# Substitutions in a minibinder against an E. coli EAL domain

The target is an EAL domain-containing protein from Escherichia coli.

Target sequence: MTMINVIKKAIVDDVFVPYFQPIICMNKQICVGCEILIRWSKPLPGITGAEQLISLAVSDGIIFSLTKIMMEKTARILGSVKEKIPQDFYISINVTPSCILNTHFEDACSMLMNPLMIFIKIIKLR

Starting minibinder: MSKKKKELFPELAAASKEAKDGFVKFLRDAGFKVTVDDDDPDLYIDEDGDPMAEYELEVNLEKQ

Every structure here, and every judgment that a change strengthened, weakened or preserved binding, came from computation rather than measurement.

## The second strand and the loop beyond it

P51->N + A53->L + L57->Q was likely to be highly detrimental to binding, relative to the starting design. In the binder's second strand, P51 and A53 had formed backbone hydrogen bonds with target M26 and I24, while L57, in the following loop, had rested on target P22. The variant had no reliable bound structure. A bulkier residue at 53 may have crowded the strand pairing, though the polar replacements could also have been responsible.

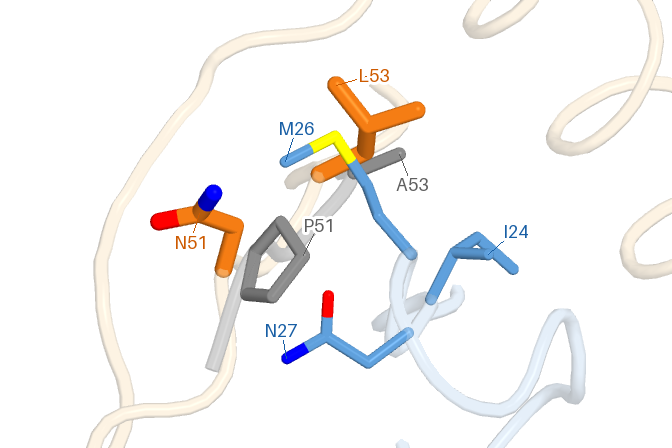
P51->N and A53->L near target I24, M26 and N27, with old side chains in gray, new ones in orange and target residues in blue. Only one of the repeated predictions is pictured each time, with dashes for its possible hydrogen bonds; only those that persist from model to model count as bonds in the text.

Following E54->K + E56->N + L61->P, predicted binding was enhanced. On the binder's second strand, E54 had sat close to the similarly charged target E35. Lysine turned that repulsion into a salt bridge and lay against target Q21 as well as I23. In the loop, N56 hydrogen-bonded to target Q21, which E56 had only grazed, and P61 kept target P18 and I77 while trading K73 for V17. Charge reversal was an appealing explanation, but it was not tested alone. All three substitutions were carried forward.

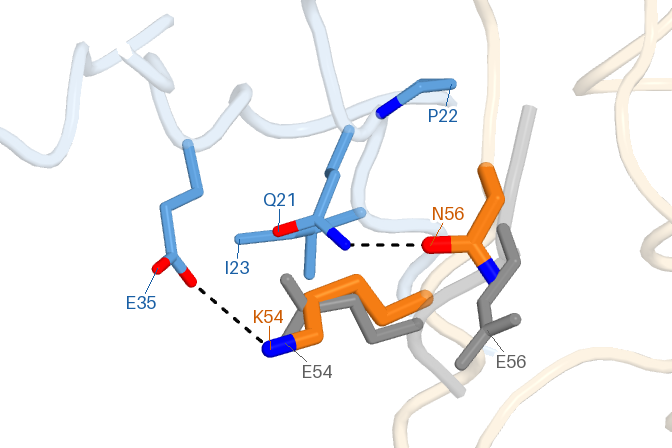
E54->K and E56->N with target Q21, P22, I23 and E35.

The computed verdict on K20->E + K63->R was greatly reduced binding, relative to the best design so far. K20, in the binder's helix, had lain against target I24, and K63 had only brushed target S80. No dependable complex emerged. Lysine's long hydrocarbon stem can cover an isoleucine, so the shorter, acidic glutamate was the likelier culprit.

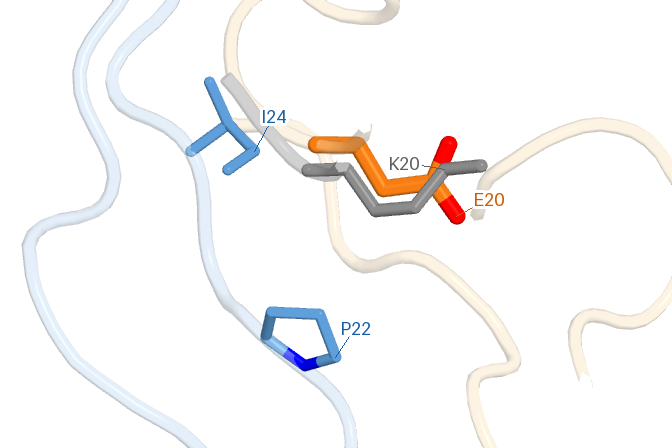
K20->E beside target P22 and I24.

Y44->H + L57->Y was predicted to render the binder far less potent at binding the target. Y44, in the binder's first strand, had made marginal contact with target I23. L57 had covered target P22 and by now shared a backbone hydrogen bond with target F20. The variant could not be placed with confidence. A rigid tyrosine may have fitted poorly there, or histidine may have unsettled the binder's own sheet.

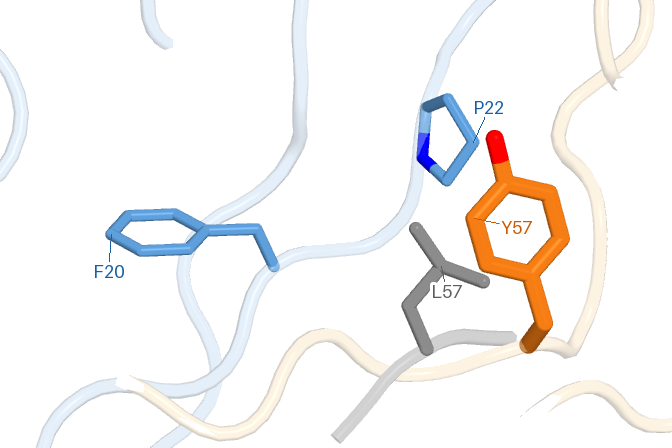
L57->Y beside target F20 and P22.

## The helix and the flanking loops

A19->N + F32->V + P61->V was a large predicted loss for binding. In the binder's helix, A19 had fitted against target I24 and I30. Asparagine hydrogen-bonded to target Q29 but left I30. In the loops, V32 gave up target S80 and V61 gave up target V17 and P18, leaving both on I77. The new hydrogen bonds apparently did not repay the lost packing, perhaps because polar groups must shed water to form them.

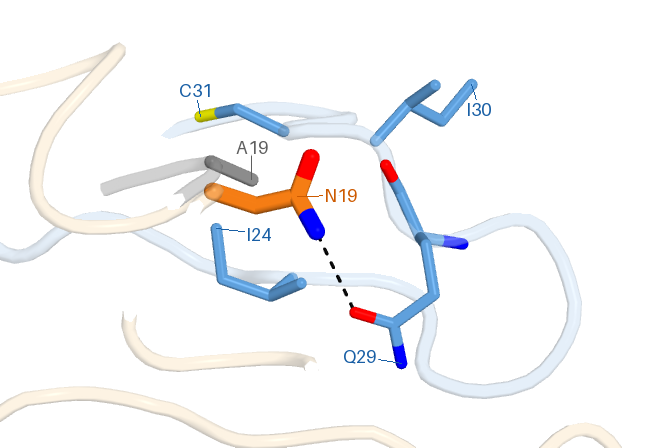
A19->N among target I24, Q29, I30 and C31.

L43->A + E58->Q was likely detrimental to binding, relative to the best design so far. L43, in the binder's first strand, had packed against target M26, which alanine scarcely reached. Q58 stayed on target Y19 and added a hydrogen bond to it, while the backbone bond from binder L12 to target Q29 disappeared. Uncovering the hydrophobic methionine was a plausible cost.

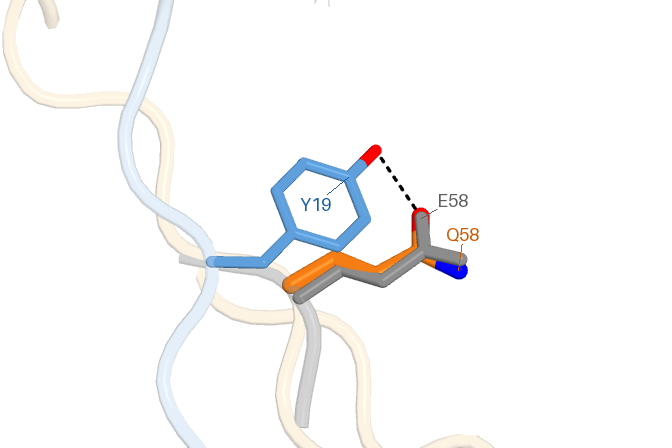
E58->Q beside target Y19.

Following A15->N + Y55->V + L57->F, modelled binding was sharply reduced. Binder A15 had been at the edge of contact with target Q29. Y55 had extended the strand pairing through a backbone hydrogen bond to target P22 and covered target P22 and I24, with L57 alongside. No trustworthy arrangement was found. Valine could in principle keep that bond, but could not replace the ring's broad surface.

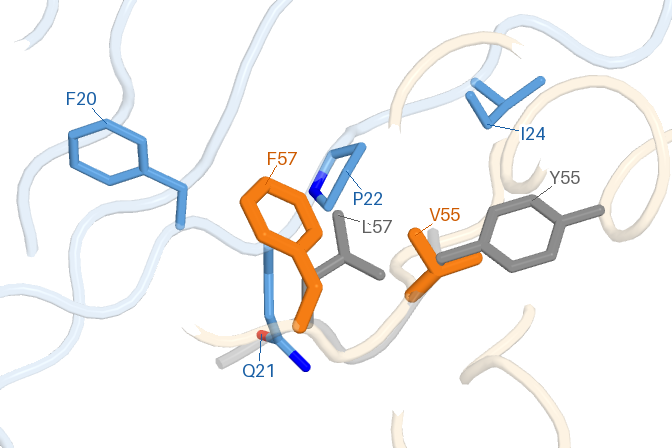
Y55->V and L57->F with target F20, Q21, P22 and I24.

The predicted verdict on Y44->D + E47->Y + E58->V was much weaker binding. Binder Y44 had been peripheral, E47 had formed a salt bridge from its loop to target K121, and E58 had leaned on target Y19. The complex became too uncertain to interpret. Tyrosine could not supply that salt bridge, and aspartate is a poor strand former, so several causes were possible.

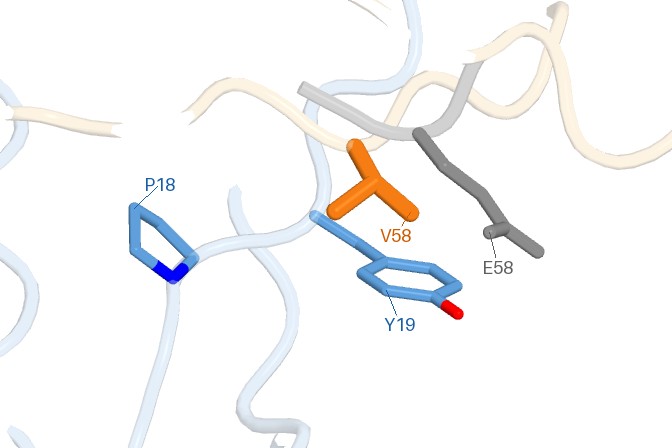
E58->V near target P18 and Y19.

K20->T + F32->Y + E58->K was expected to render the binder less potent at binding the target. T20 contacted target P22 where lysine had contacted I24. Y32 kept the packing on target I77 and S80 and added a hydrogen bond to S80, and K58 remained on target Y19. Binder P61, however, slipped off target P18 and I77. Again, lost nonpolar contact may have outweighed new hydrogen bonding.

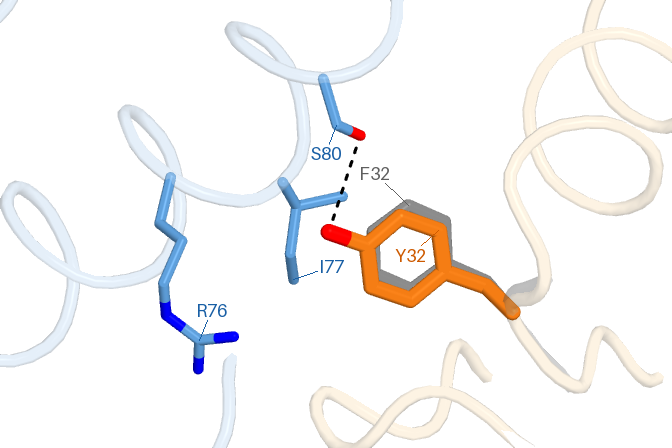
F32->Y with target R76, I77 and S80.

A19->L + Y55->S + E58->L was a major computed loss for binding. It enlarged the binder's small helix residue facing target I24 and I30, removed the ring over target P22 and I24, and changed the residue on target Y19. No credible bound structure remained. Like the earlier valine, serine may have been too small at 55, although crowding at 19 could have contributed.

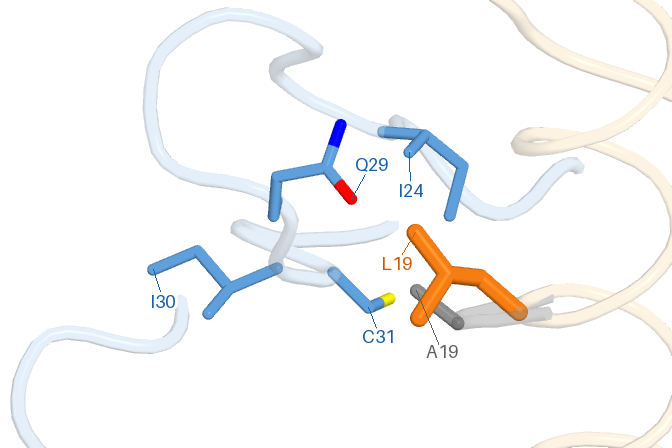
A19->L among target I24, Q29, I30 and C31.

A15->N + F26->I was likely beneficial for binding, relative to the best design so far. Both positions were in the binder's helix. N15 packed against target Q29, which alanine had hardly reached. I26 retained phenylalanine's contact with target K84 and added V81, suggesting that a branched aliphatic side chain suited this target helix. Binder L12 lost its backbone bond to target Q29. Both substitutions were kept, and the result suggested that N15 alone had not caused the earlier loss with V55 and F57.

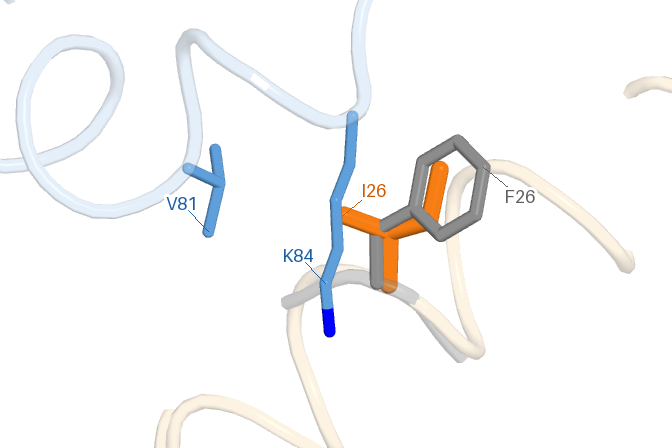
F26->I with target V81 and K84.

## Contacts along target residues 14 to 31

Following S16->N + L57->F + P61->L, predicted binding was reduced. S16, in the binder's helix, had touched target I24 and made a backbone hydrogen bond to target Q29, and asparagine exchanged these for target M26. F57 stayed on target P22, while L61 left target V17 but added Y19 and F20. Binder E58 gained a salt bridge to target R39, yet Y55 came off target P22 and N56 bonded differently to target Q21. The rearranged loop may have fitted less well despite its new contacts.

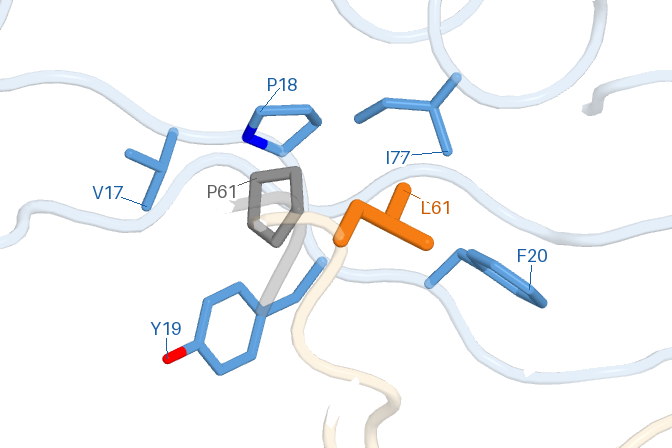
P61->L with target V17, P18, Y19, F20 and I77.

The computed verdict on A19->I + L27->A + L43->W was reduced binding. I19 added target C31 to alanine's contacts, W43 stayed on target M26, and A27 lost leucine's faint contacts with target F20, I77 and V81. Along the binder's helix, K20, F23 and I26 lost contact with target I24, F89 and V81, respectively. Extra bulk at 19 may have shifted the helix, or the smaller residue at 27 may have left it less well supported.

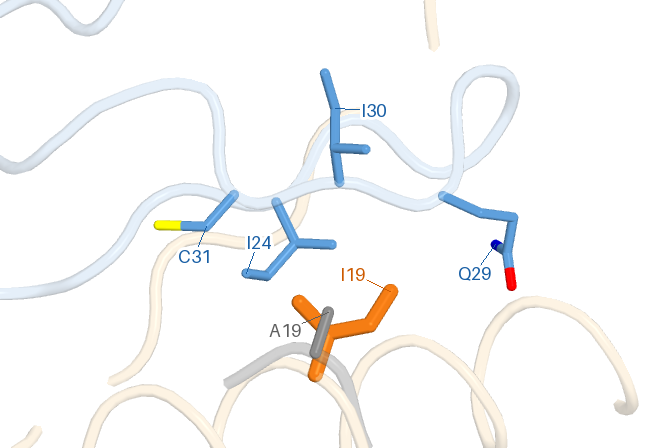
A19->I among target I24, Q29, I30 and C31.

F32->M + A53->G + Y55->V was predicted to render the binder much less potent at binding the target. Binder F32 had rested on target I77, while A53 and Y55 had paired with the backbone of target I24 and P22. The binding mode could no longer be determined. Glycine removed the methyl group against target M26 and probably loosened the strand, just as valine reduced the cover on target I24.

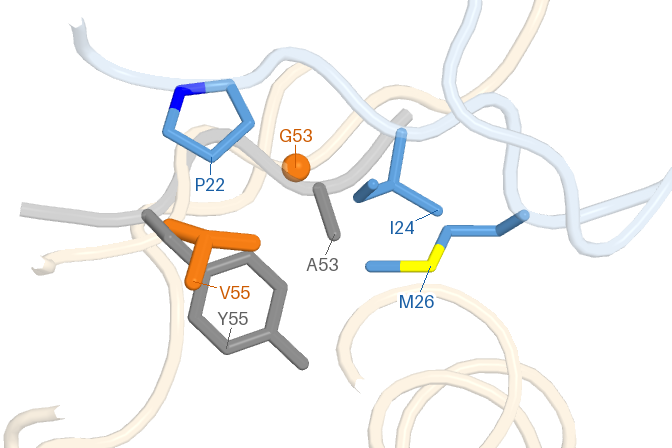
Y55->V and A53->G with target P22, I24 and M26.

S16->D + A53->G was a severe predicted loss for binding. The binder's S16 had sat against target I24 and bonded to Q29, and A53 had been part of the strand pairing. Again there was no reliable complex. Aspartate may have put a charge too near target I24. Since variants with either leucine or glycine at 53 had fared badly, alanine may have been the right size there, though that was never isolated.

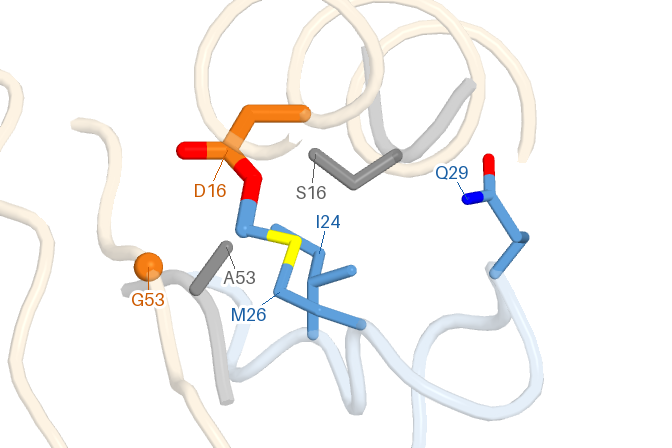
A53->G and S16->D with target I24, M26 and Q29.

Y44->D + E62->Y was likely detrimental to binding, relative to the best design so far. Near the binder's C-terminus, Y62 packed against and hydrogen-bonded to target D14, where glutamate had made no lasting contact. D44 lost the slight touch on target I23, and binder K54 and Y55 lost packing on target Q21 and P22. Every variant replacing Y44 had fared worse, hinting that this tyrosine supported the binder's sheet.

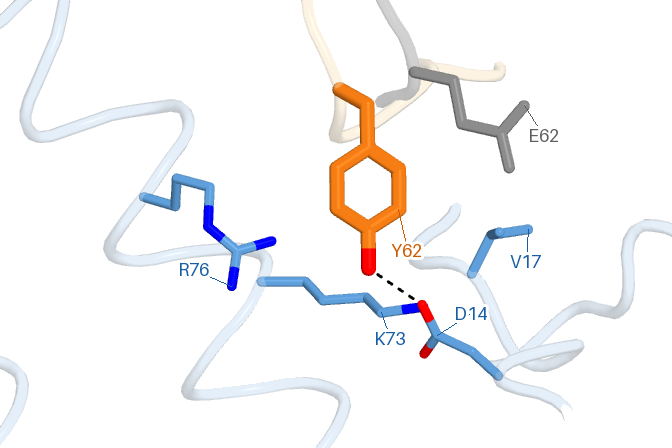
E62->Y near target D14, V17, K73 and R76.

Following N15->K + K20->F + L57->M, modelled binding was enhanced. K15 kept the contact with target Q29. The binder's new F20 covered target P22 as well as I24, a nonpolar patch suited to an aromatic ring. M57 stayed on target P22 and both packed against target F20 and paired with its backbone, perhaps helped by methionine's flexibility. Binder L27 settled onto target V81 and L12 regained its bond to target Q29, although Y55 lost packing on target P22 and P61 on target P18. All three substitutions were retained, with their separate contributions unknown.

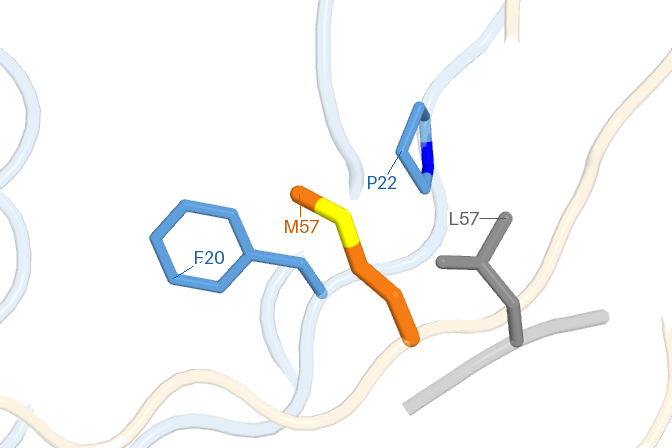
L57->M with target F20 and P22.

The predicted verdict on A19->P + I26->A + V36->A was essentially unchanged binding. P19 kept target I24 and I30 and added Q29, which binder K15 left. A26 kept target K84 but lost V81, while binder F23 gained target L78. Position 36 had no stable target contact before or after. The contacts did not explain why a helix tolerated proline, and these substitutions were not adopted.

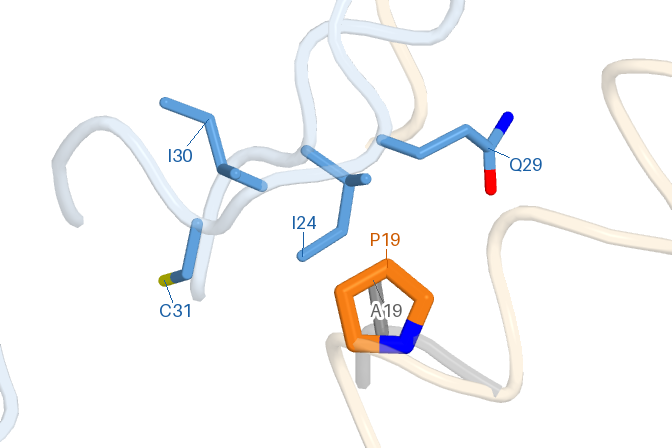
A19->P among target I24, Q29, I30 and C31.

## The complete interface

The best design overall carried A15->K + K20->F + F26->I + E54->K + E56->N + L57->M + L61->P. It was predicted to bind far better than the starting design, with a confidently modelled interface.

Final minibinder: MSKKKKELFPELAAKSKEAFDGFVKILRDAGFKVTVDDDDPDLYIDEDGDPMAKYNMEVNPEKQ

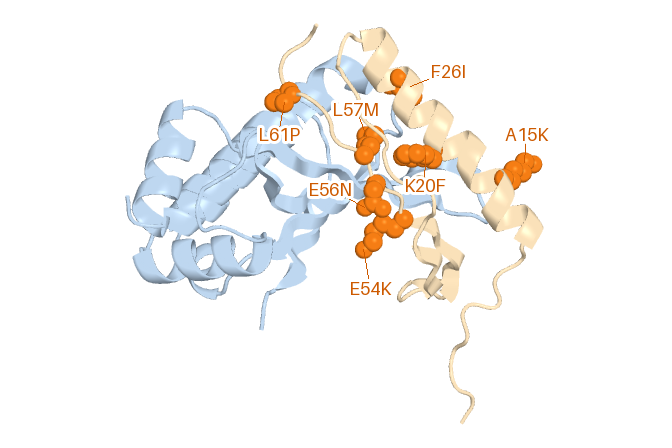
The whole final complex, with the target in pale blue, the binder in pale orange and side chains that differ from the start as orange spheres.

Because substitutions always came in groups, preferences at single positions remained inferences. The predictions favored a binder whose backbone, at 51, 53, 55 and 57, paired with target M26, I24, P22 and F20. Along this stretch they favored alanine at 53, tyrosine at 55 and flexible methionine at 57, with a positive charge at 54 facing target E35 and an amide at 56 for target Q21.

Around that pairing, the predictions favored nonpolar cover: binder L12 and L43 on target M26, an aromatic ring at 20 over target P22 and I24, and F23 against target P22, C31, I85 and F89. Binder I26, L27, F32 and P61 covered the target helix around I77 and V81, although a variant with alanine at 26 held level. Compact residues appeared to suit binder positions 16 and 19.

The predictions disfavored variants with glycine or leucine at 53, small residues at 55, acidic residues at 16 or 20, longer side chains at 19, or a replacement for Y44. Above all, they suggested avoiding extra hydrogen bonds or peripheral contacts that come at the expense of packing along the target's strand.